# An antibody Fv against UPF0235 protein BW33_00218

The target is UPF0235 protein BW33_00218 from Pseudomonadota.

Target sequence: MSWFRWDGDDLILECHLQPAARSDDFAGLHGDRLKIRLTAPPVEGKANAYLMGFLAKAFGVSKSQVSLLSGELNRQKRVKICSPKKLPELPDLARPV

Starting Fv, numbered sequentially along each chain: VH: EVQLVESGGGLVQPGGSLRLSCAASGFTFSNYYMHWVRQAPGKGLEWVARILPSDGDTRYADSVKGRFTISADTSKNTAYLQMNSLRAEDTAVYYCSRGLGFWMETLDVWGQGTLVTVSS VL: DIQMTQSPSSLSASVGDRVTITCRASQDIDDELAWYQQKPGKAPKLLIYSADRLQSGVPSRFSGSRSGTDFTLTISSLQPEDFATYYCQQGDGYPLTFGQGTKVEIK

Predicted complex (target, then binder):
């Protein structure tokens, strides 16, 4: 199972979150998921908002273009990025042909 | 005050079944990973299973897969461990525990434990 | 499975001593390591999470550190209430796994 797929122009990510980290960054793959470190404390609500902001910046979109499809309270999350304007350097990530 | 209270332990013969309960209070139960961790007499800690009650996501140690089922009832703020086909090596104190905050697999609150003895 | 190798298995120390316990992960677990204290007949108590973060209510004489896959719990000045068994636990992958424990005894 790939950690990402395209749904038209929208990017769907399977993520594995690490809160209370020392830095905000992508940390490669953790099984079938993209590992994302966040400095956000492990407090309900704040970590999700922080994640959305981090992804919006990384993919060159507004926060309203990033939505949580599943895993509201789980460290395993599925996220949709509508029409990403840029793609960070991540394993095998490329626009569809 | 955050509190976890286990119950349901006891003496059972090999091949038997028991259901453990973990009654939770003082926090929003559905939001936290709930775990079972066991400790055989004089031995170290062994993680058994966990559930996220809000979405029913479960994970099990290989030693218990197919025999044990973790579940949760959010209306009762209670997690359960159904233990079937019990073996002598399942003899342990079983602790219920809560994951630290949001998304953490670190265990910040523990119950007092309930003893399960599997013996002929 | 991720194996956590803890050392020493036991140690004897006096009140006021500096105590160091180590834990090695069999693979990279990032900072996803916790330390627990357990006294006889009691449940474990969380001391350190995320390798070096002190849990609320835990005395500042406890500290954690990481070097690669090697993790260290330090008690800077051992107190009478610190005589217990200590466990590390990785939270990176399933199954979650603990070290085998380190018993800290009165000399």
């Amino acid at each position: 199972m790939s950690w990402f797929r395209w749904d038209g122009d929208d990017l769907i990510l399977e993520c594995h979150l690490q809160p209370a980290a020392r830095s905000d960054d992508f940390a490669g793959l953790h099984g079938d998921r993209l590992k994302i470190r966040l400095t956000a404390p492990p407090v309900e609500g704040k970590a999700n908002a922080y994640l959305m902001g981090f992804l919006a910046k990384a993919f060159g979109v507004s926060k309203s273009q990033v939505s949580l499809l599943s895993g509201e309270l789980n460290r395993q999350k599925r996220v949709k990025i509508c029409s990403p304007k840029k793609l960070p350097e991540l394993p095998d990530l490329a626009r569809p042909v | 005050e955050v509190q976890l209270v286990e119950s349901g332990g006891g003496l059972v013969q090999p091949g038997g079944s028991l259901r453990l309960s973990c009654a939770a209070s003082g926090f929003t139960f559905s939001n936290y990973y709930m775990h079972w961790v066991r400790q055989a007499p004089g031995k170290g800690l062994e993680w058994v299973a966990r559930i996220l009650p809000s979405d029913g996501d479960t994970r099990y140690a290989d030693s218990v897969k197919g025999r044990f089922t973790i579940s949760a009832d959010t209306s009762k703020n209670t997690a359960y461990l159904q233990m079937n086909s019990l073996r002598a090596e399942d003899t342990a104190v079983y602790y219920c525990s809560r994951g630290l905050g949001f998304w953490m697999e670190t265990l910040d609150v523990w119950g007092q434990g309930t003893l399960v003895t599997v013996s002929s | 499975d991720i194996q956590m190798t803890q050392s020493p298995s036991s140690l004897s120390a006096s009140v006021g001593d500096r105590v160091t316990i180590t834990c090695r992960a069999s693979q990279d677990i990032d900072d996803e390591l916790a330390w627990y204290q357990q006294k006889p007949g009691k449940a474990p108590k969380l001391l350190i999470y995320s390798a070096d973060r002190l849990q609320s209510g835990v005395p500042s004489r406890f500290s954690g550190s990481r070097s690669g896959t090697d993790f260290t719990l330090t008690i800077s000045s051992l107190q009478p209430e610190d005589f217990a068994t200590y466990y590390c636990q990785q939270g990176d992958g399933y199954p979650l796994t603990f070290g085998q424990g380190t018993k800290v005894e009165i000399k």

All structures and effects described here come from a prediction model, and no binding was measured.

## The heavy-chain loops

The starting Fv is the first reference. Mutant 1 combines heavy-chain Arg59→Leu and Trp103→Gln. Arg59 grazes target Gln76, while Trp103 lies against target Leu17, Pro19, Ala47, Asn48, Asn74, Arg75 and Lys77. The mutant ranks far worse, and the model cannot place it reliably. Losing the broad ring may matter, but the substitutions cannot be judged separately.

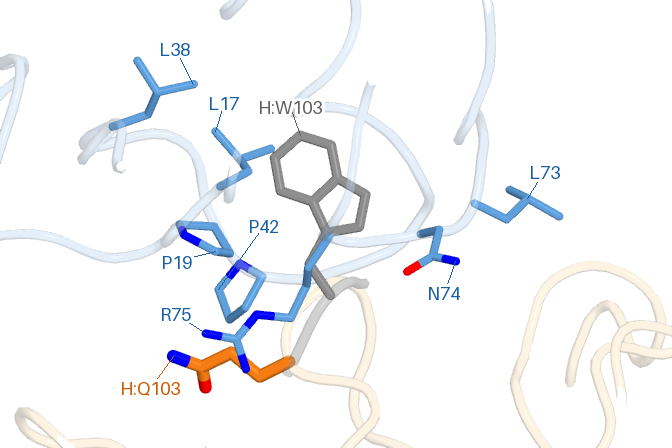
Heavy-chain Trp103→Gln near target Leu17, Pro19 and Arg75, with the old side chain gray, the new one orange and target residues blue. Here and below, any dashes link polar atoms that lie close in one sampled model; the text counts only contacts that most of the models share.

Mutant 2 carries heavy-chain Asn31→Leu and Asp57→Asn. Asn31 hydrogen-bonds to target Glu44 and touches Leu73, and Asp57 hydrogen-bonds to target Asn74. Computed binding goes down sharply, leaving no dependable structure. Leucine cannot keep the bond to Glu44, although the lost charge at 57 could also be responsible.

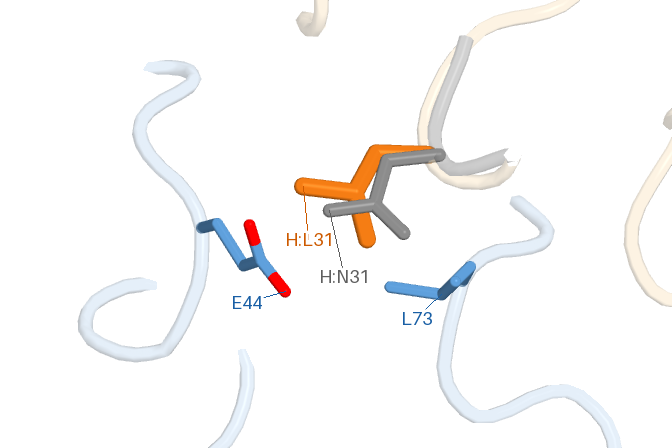
Heavy-chain Asn31→Leu, overlaid on the reference pose, with target Glu44 and Leu73.

Heavy-chain Arg50→Leu and Ser54→Gln, in mutant 3, replace residues that only brush target Gln76 and Leu73, respectively. The pair is predicted to be strongly deleterious. Its placement is uncertain, and such faint original contacts do not explain the drop.

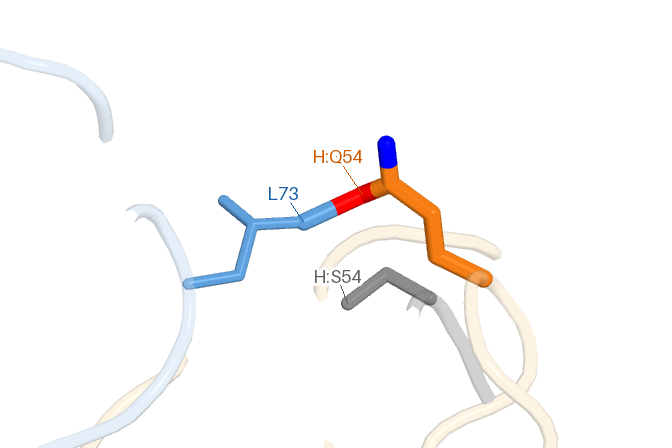
Heavy-chain Ser54→Gln beside target Leu73.

## CDR-L3 and its neighbors

Mutant 4 pairs heavy-chain Gly101→Gln with light-chain Asp92→Leu. Gly101 skims target Pro42, while Asp92 hydrogen-bonds to target His30 and forms a salt bridge with Lys35. By the model, this mutant is much less likely to bind and has no settled orientation. Leucine may suit this polar site poorly, or glutamine may crowd the heavy-chain loop.

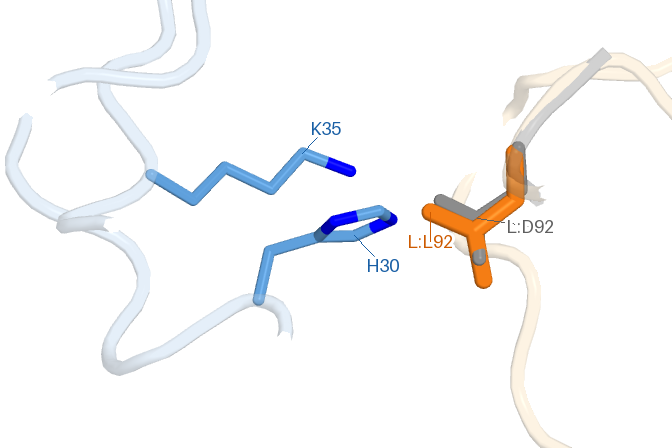
Light-chain Asp92→Leu, overlaid on the reference pose, with target His30 and Lys35.

In mutant 5, light-chain Asp30→Gln accompanies Asp92→Asn. Both aspartates pair with target Lys35, and Asp30 also reaches target Arg37 and Gln18. The mutant underperforms badly in silico, with no trustworthy complex. Amides can hydrogen-bond but carry no charge, so neutralizing both acids probably weakens attraction to this basic patch.

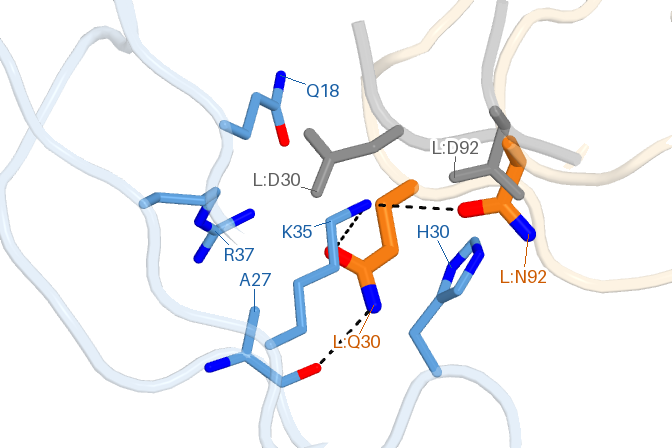
Light-chain Asp30→Gln and Asp92→Asn with target Gln18, His30, Lys35 and Arg37.

## Around target Glu44, Leu73 and Asn74

Mutant 6 introduces heavy-chain Asp55→Asn and Arg59→Ile. Asp55 hydrogen-bonds to target Asn74, and Arg59 lies at the edge of target Gln76. It ranks far worse and cannot be positioned with confidence. Both hydrophobic replacements of Arg59 accompany steep drops, which casts suspicion on that position without isolating it.

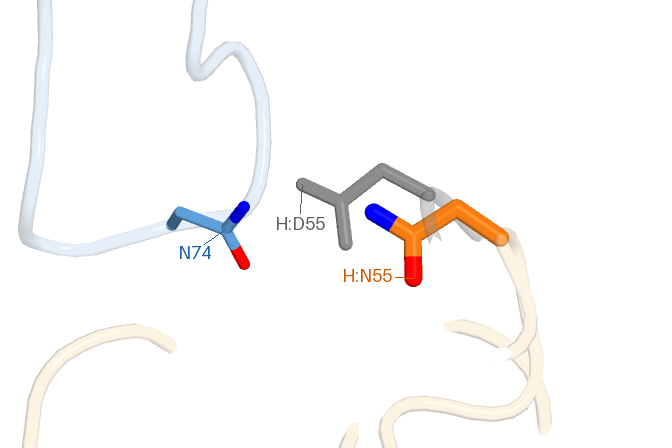
Heavy-chain Asp55→Asn beside target Asn74.

Mutant 7 combines heavy-chain Asn31→Arg and Phe102→Pro. Asn31 meets target Glu44 and Leu73, while Phe102 rests on target Val43, Glu44 and Leu73 and makes a backbone hydrogen bond with Pro42. Computed binding goes up, and this becomes the reference. Arg31 retains the Leu73 contact and forms a salt bridge with Glu44. Pro102 keeps only the Glu44 contact, and heavy-chain Glu105 now pairs with target Arg75. Better charge pairing, a stiffer loop or both may account for the gain.

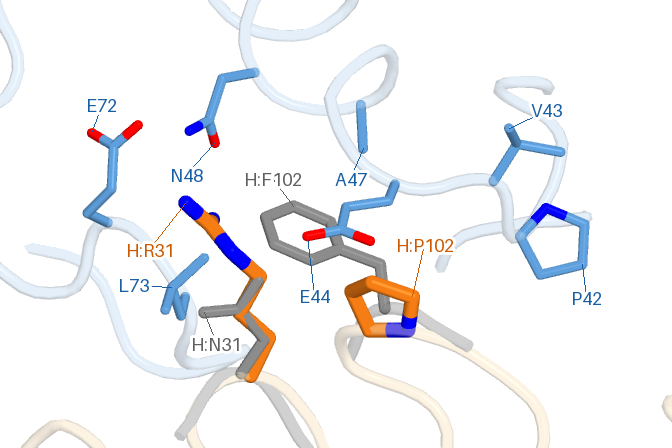
Heavy-chain Phe102→Pro and Asn31→Arg with target Pro42, Val43, Glu44 and Leu73.

Heavy-chain Arg31→Gly and Leu52→Tyr make up mutant 8. Arg31 holds the new bridge to target Glu44, and Leu52 sits against target Leu73 and Asn74. The prediction is strongly deleterious, with no reliable binding geometry. Tyrosine may be too bulky there, or glycine may loosen CDR-H1.

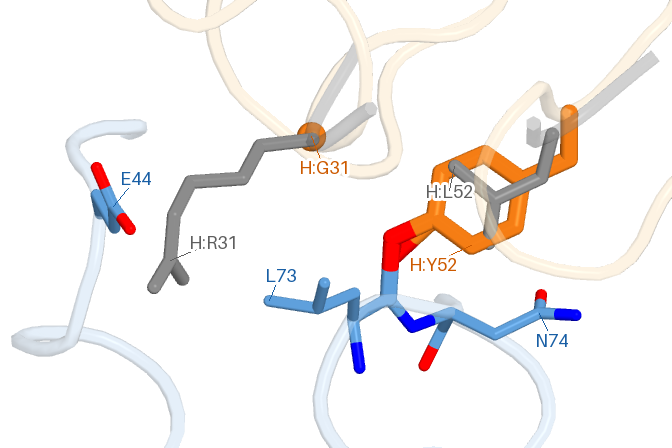
Heavy-chain Leu52→Tyr and Arg31→Gly with target Glu44, Leu73 and Asn74.

## Around target Arg75 and Lys35

Mutant 9 carries heavy-chain Trp103→Glu and light-chain Gly91→Asp. Trp103 spans a site that includes target Leu17, Pro19, Leu38, Arg75 and Lys77, while the Gly91 backbone hydrogen-bonds to target Arg75. The mutant outperforms the reference in silico and replaces it.

Glu103 covers less surface but forms a salt bridge with Lys77 and a backbone hydrogen bond with target Leu73. Asp91 keeps the bond to Arg75, and heavy-chain Arg50 gains one to target Gln76. Added negative charge plausibly suits these basic surroundings. The ring is evidently dispensable, and glutamine in mutant 1 could not have made the salt bridge, though the accompanying substitutions differ.

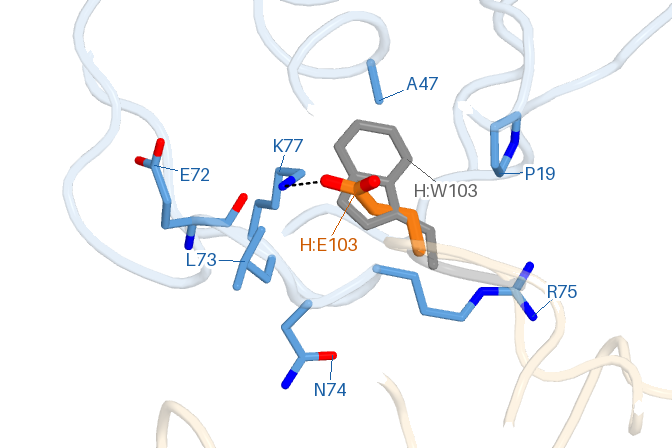
Heavy-chain Trp103→Glu with target Pro19, Leu73, Arg75 and Lys77.

Mutant 10 tests light-chain Asp91→Tyr and Asp92→Ser. Asp91 bonds to target Arg75 through its backbone, and Asp92 engages target His16, His30 and Lys35. The change is predicted to be neutral, so the reference stays. Backbone bonds to Arg75 and His30 survive, perhaps explaining the tolerance, while the bridge from 92 to Lys35 disappears. Neither charge appears essential in this background.

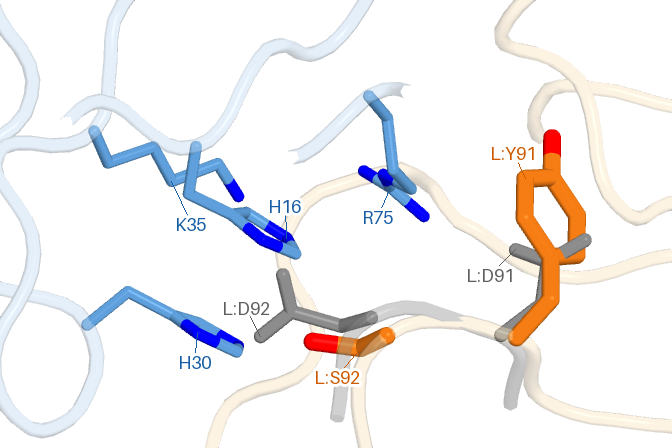
Light-chain Asp92→Ser and Asp91→Tyr with target His16, His30, Lys35 and Arg75.

In mutant 11, heavy-chain Arg31→Ala alters the partner of target Glu44, and light-chain Asp92→Glu lengthens the acid facing target His30 and Lys35. It ranks about level with the reference and is not adopted. Glu92 preserves the aspartate's contacts, whereas Ala31 merely grazes target Leu73. The bridge to Glu44 therefore seems dispensable here.

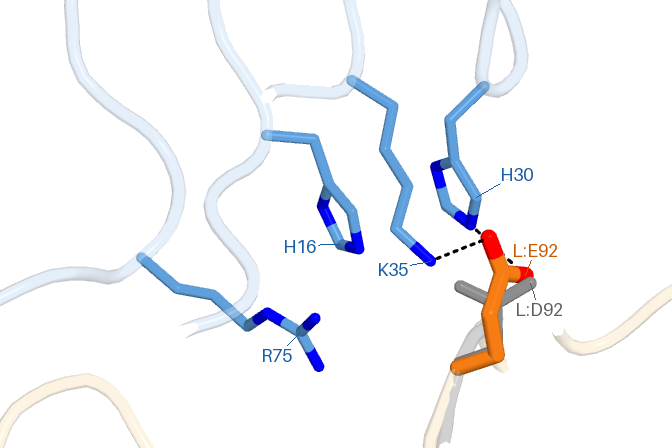
Light-chain Asp92→Glu with target His16, His30 and Lys35.

Mutant 12 combines light-chain Glu32→Asp and Arg53→Asn. Glu32 touches target Gln18 and bridges Lys35 and Arg75. Arg53 hydrogen-bonds to the target Ala20 backbone, close to the like-charged Arg22. Computed binding falls steeply. Asp32 retains Lys35 and hydrogen-bonds to Gln18 but loses Arg75, while Asn53 scarcely reaches Ala20. The shorter acid probably cannot span both basic residues, although either substitution may contribute.

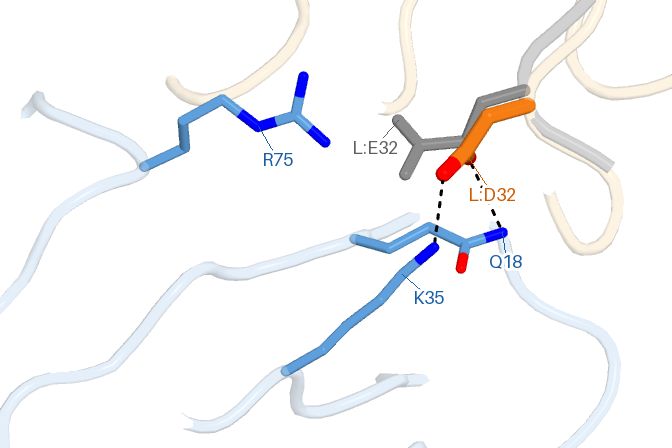
Light-chain Glu32→Asp with target Gln18, Lys35 and Arg75.

## CDR-H1 and the light-chain loops

Mutant 13 pairs heavy-chain Tyr33→Gln with light-chain Tyr94→Asn. Tyr33 hydrogen-bonds to target Asn74 and the Arg75 backbone, while Tyr94 lightly touches target Arg75 and Gln76. Computed binding is essentially unchanged, and the reference stands. Neither new residue keeps a persistent contact, and heavy-chain Asp55 also releases Asn74, suggesting that these hydrogen bonds contribute little here.

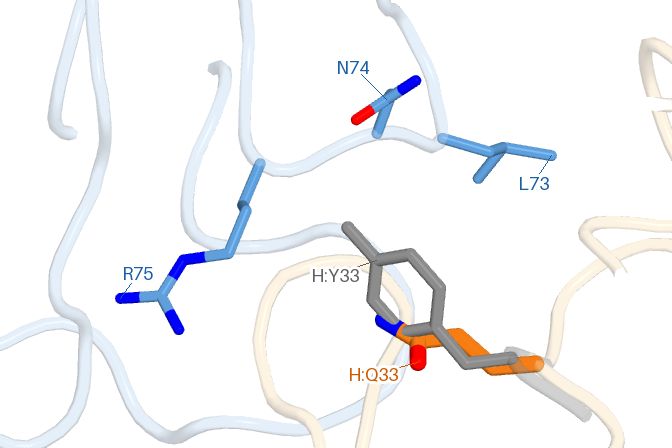
Heavy-chain Tyr33→Gln with target Leu73, Asn74 and Arg75.

Mutant 14 carries heavy-chain Tyr33→Lys and light-chain Asp52→Trp. Tyr33 bonds to target Asn74 and Arg75, and Asp52 forms a salt bridge with target Arg22. The pair is predicted to be beneficial and becomes the reference.

Trp52 lies against Arg22, as aromatic rings often do with arginine, while Lys33 makes only glancing contacts. In the heavy chain, Asp55 and Asp57 lose their bonds to Asn74, but Arg31 gains a bridge to target Glu72, Leu100 meets target Pro42, and Glu103 reaches target Leu17. The gain may reflect the new ring, this wider resettling or both.

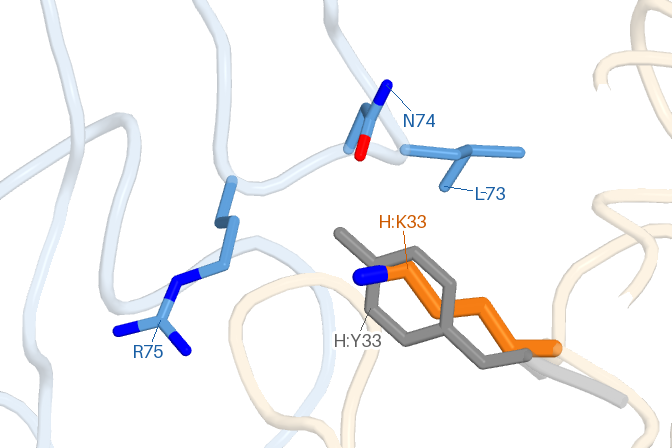
Heavy-chain Tyr33→Lys with target Leu73, Asn74 and Arg75.

Mutant 15 introduces heavy-chain Lys33→Asn and light-chain Asp30→Trp. Lys33 brushes target Asn74 and Arg75, whereas Asp30 hydrogen-bonds to target Gln18 and pairs with Lys35 and Arg37. This mutant ranks worse. Asn33 has no lasting contact, and Trp30 lies against target Ala27, Lys35 and Arg37. Packing probably fails to repay the lost salt bridges.

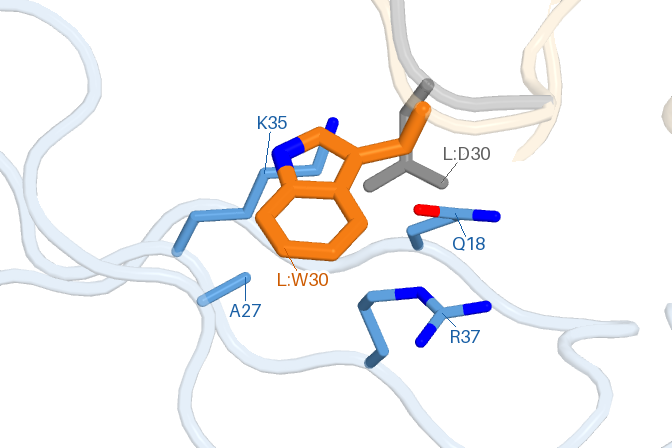
Light-chain Asp30→Trp with target Gln18, Ala27, Lys35 and Arg37.

Heavy-chain Gly101→Val and light-chain Asp30→Tyr, in mutant 16, alter the slight contact with target Pro42 and the bridges to target Lys35 and Arg37. By the model, binding becomes less likely. Val101 packs against target Pro42 and Val43, but heavy-chain Pro102, Glu103 and Met104 lose contacts, suggesting a displaced loop. Tyr30 touches Lys35 and hydrogen-bonds to the target Ala27 backbone, yet cannot supply the missing charge.

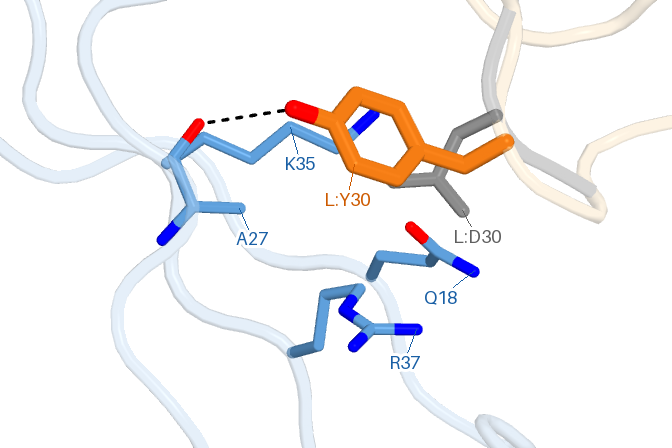
Light-chain Asp30→Tyr with target Gln18, Ala27, Lys35 and Arg37.

Mutant 17 combines heavy-chain Lys33→Arg and light-chain Arg53→Leu. Lys33 skims target Asn74 and Arg75, while Arg53 rests on target Ala20 and hydrogen-bonds to the backbone there and at Ala21. The predicted effect is neutral, leaving the reference in place. Arg33 bonds to the target Leu73 backbone, and Leu53 keeps only the packing on Ala20. This tolerance points tentatively to Glu32→Asp as the costlier substitution in mutant 12.

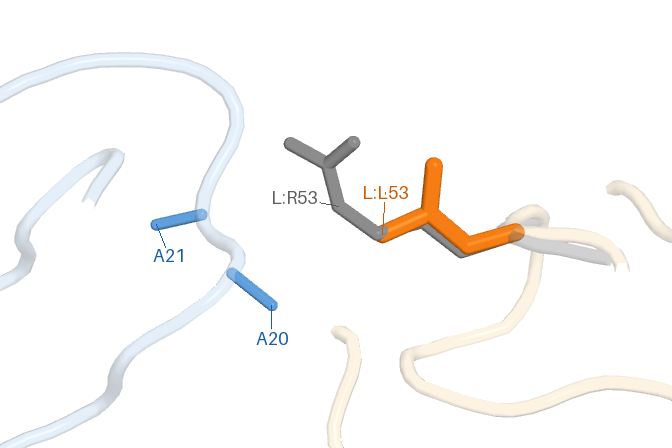
Light-chain Arg53→Leu with target Ala20 and Ala21.

## The interface as a whole

Mutant 14 is the best design overall, ranking far better than the starting Fv with a confidently predicted interface. It carries heavy-chain Asn31→Arg, Tyr33→Lys, Phe102→Pro and Trp103→Glu, with light-chain Asp52→Trp and Gly91→Asp.

Final sequence: VH: EVQLVESGGGLVQPGGSLRLSCAASGFTFSRYKMHWVRQAPGKGLEWVARILPSDGDTRYADSVKGRFTISADTSKNTAYLQMNSLRAEDTAVYYCSRGLGPEMETLDVWGQGTLVTVSS VL: DIQMTQSPSSLSASVGDRVTITCRASQDIDDELAWYQQKPGKAPKLLIYSAWRLQSGVPSRFSGSRSGTDFTLTISSLQPEDFATYYCQQDDGYPLTFGQGTKVEIK

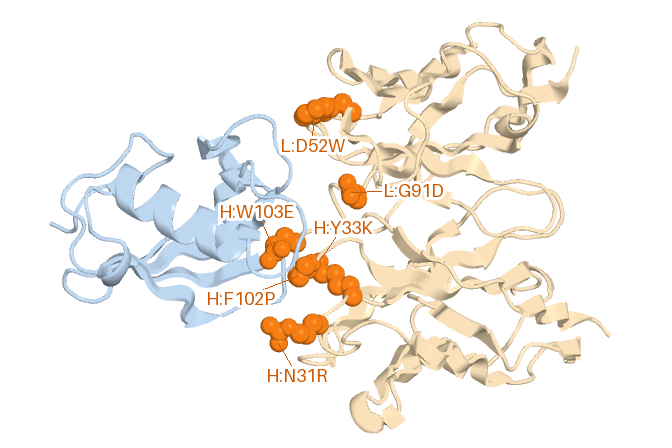
The final complex, with the target pale blue, the binder pale orange and side chains that differ from the start as orange spheres.

The predictions favor acids facing the target's basic residues: light-chain Asp30 at Lys35 and Arg37, light-chain Glu32 spanning Lys35 and Arg75, and heavy-chain Glu103 at Lys77. Target Arg22 accommodates light-chain Asp31 alongside an aromatic Trp52. Nonpolar packing comes from heavy-chain Leu100 and Met104 at target Pro42, and from heavy-chain Leu52 and Pro102 at target Leu73.

Other positions allow more latitude. Heavy-chain Arg31 complements target Glu44 and Glu72, though alanine is tolerated. Light-chain 91 and 92 seem to work largely through their backbones, with aspartate, glutamate or serine acceptable at 92.

The predictions disfavor removing the charge of light-chain Asp30, shortening light-chain Glu32, enlarging heavy-chain Gly101 or Leu52, and making heavy-chain Arg50 or Arg59 hydrophobic. Because every substitution is tested with a partner, these preferences remain inferences, best supported where several mutants agree, as at light-chain Asp30.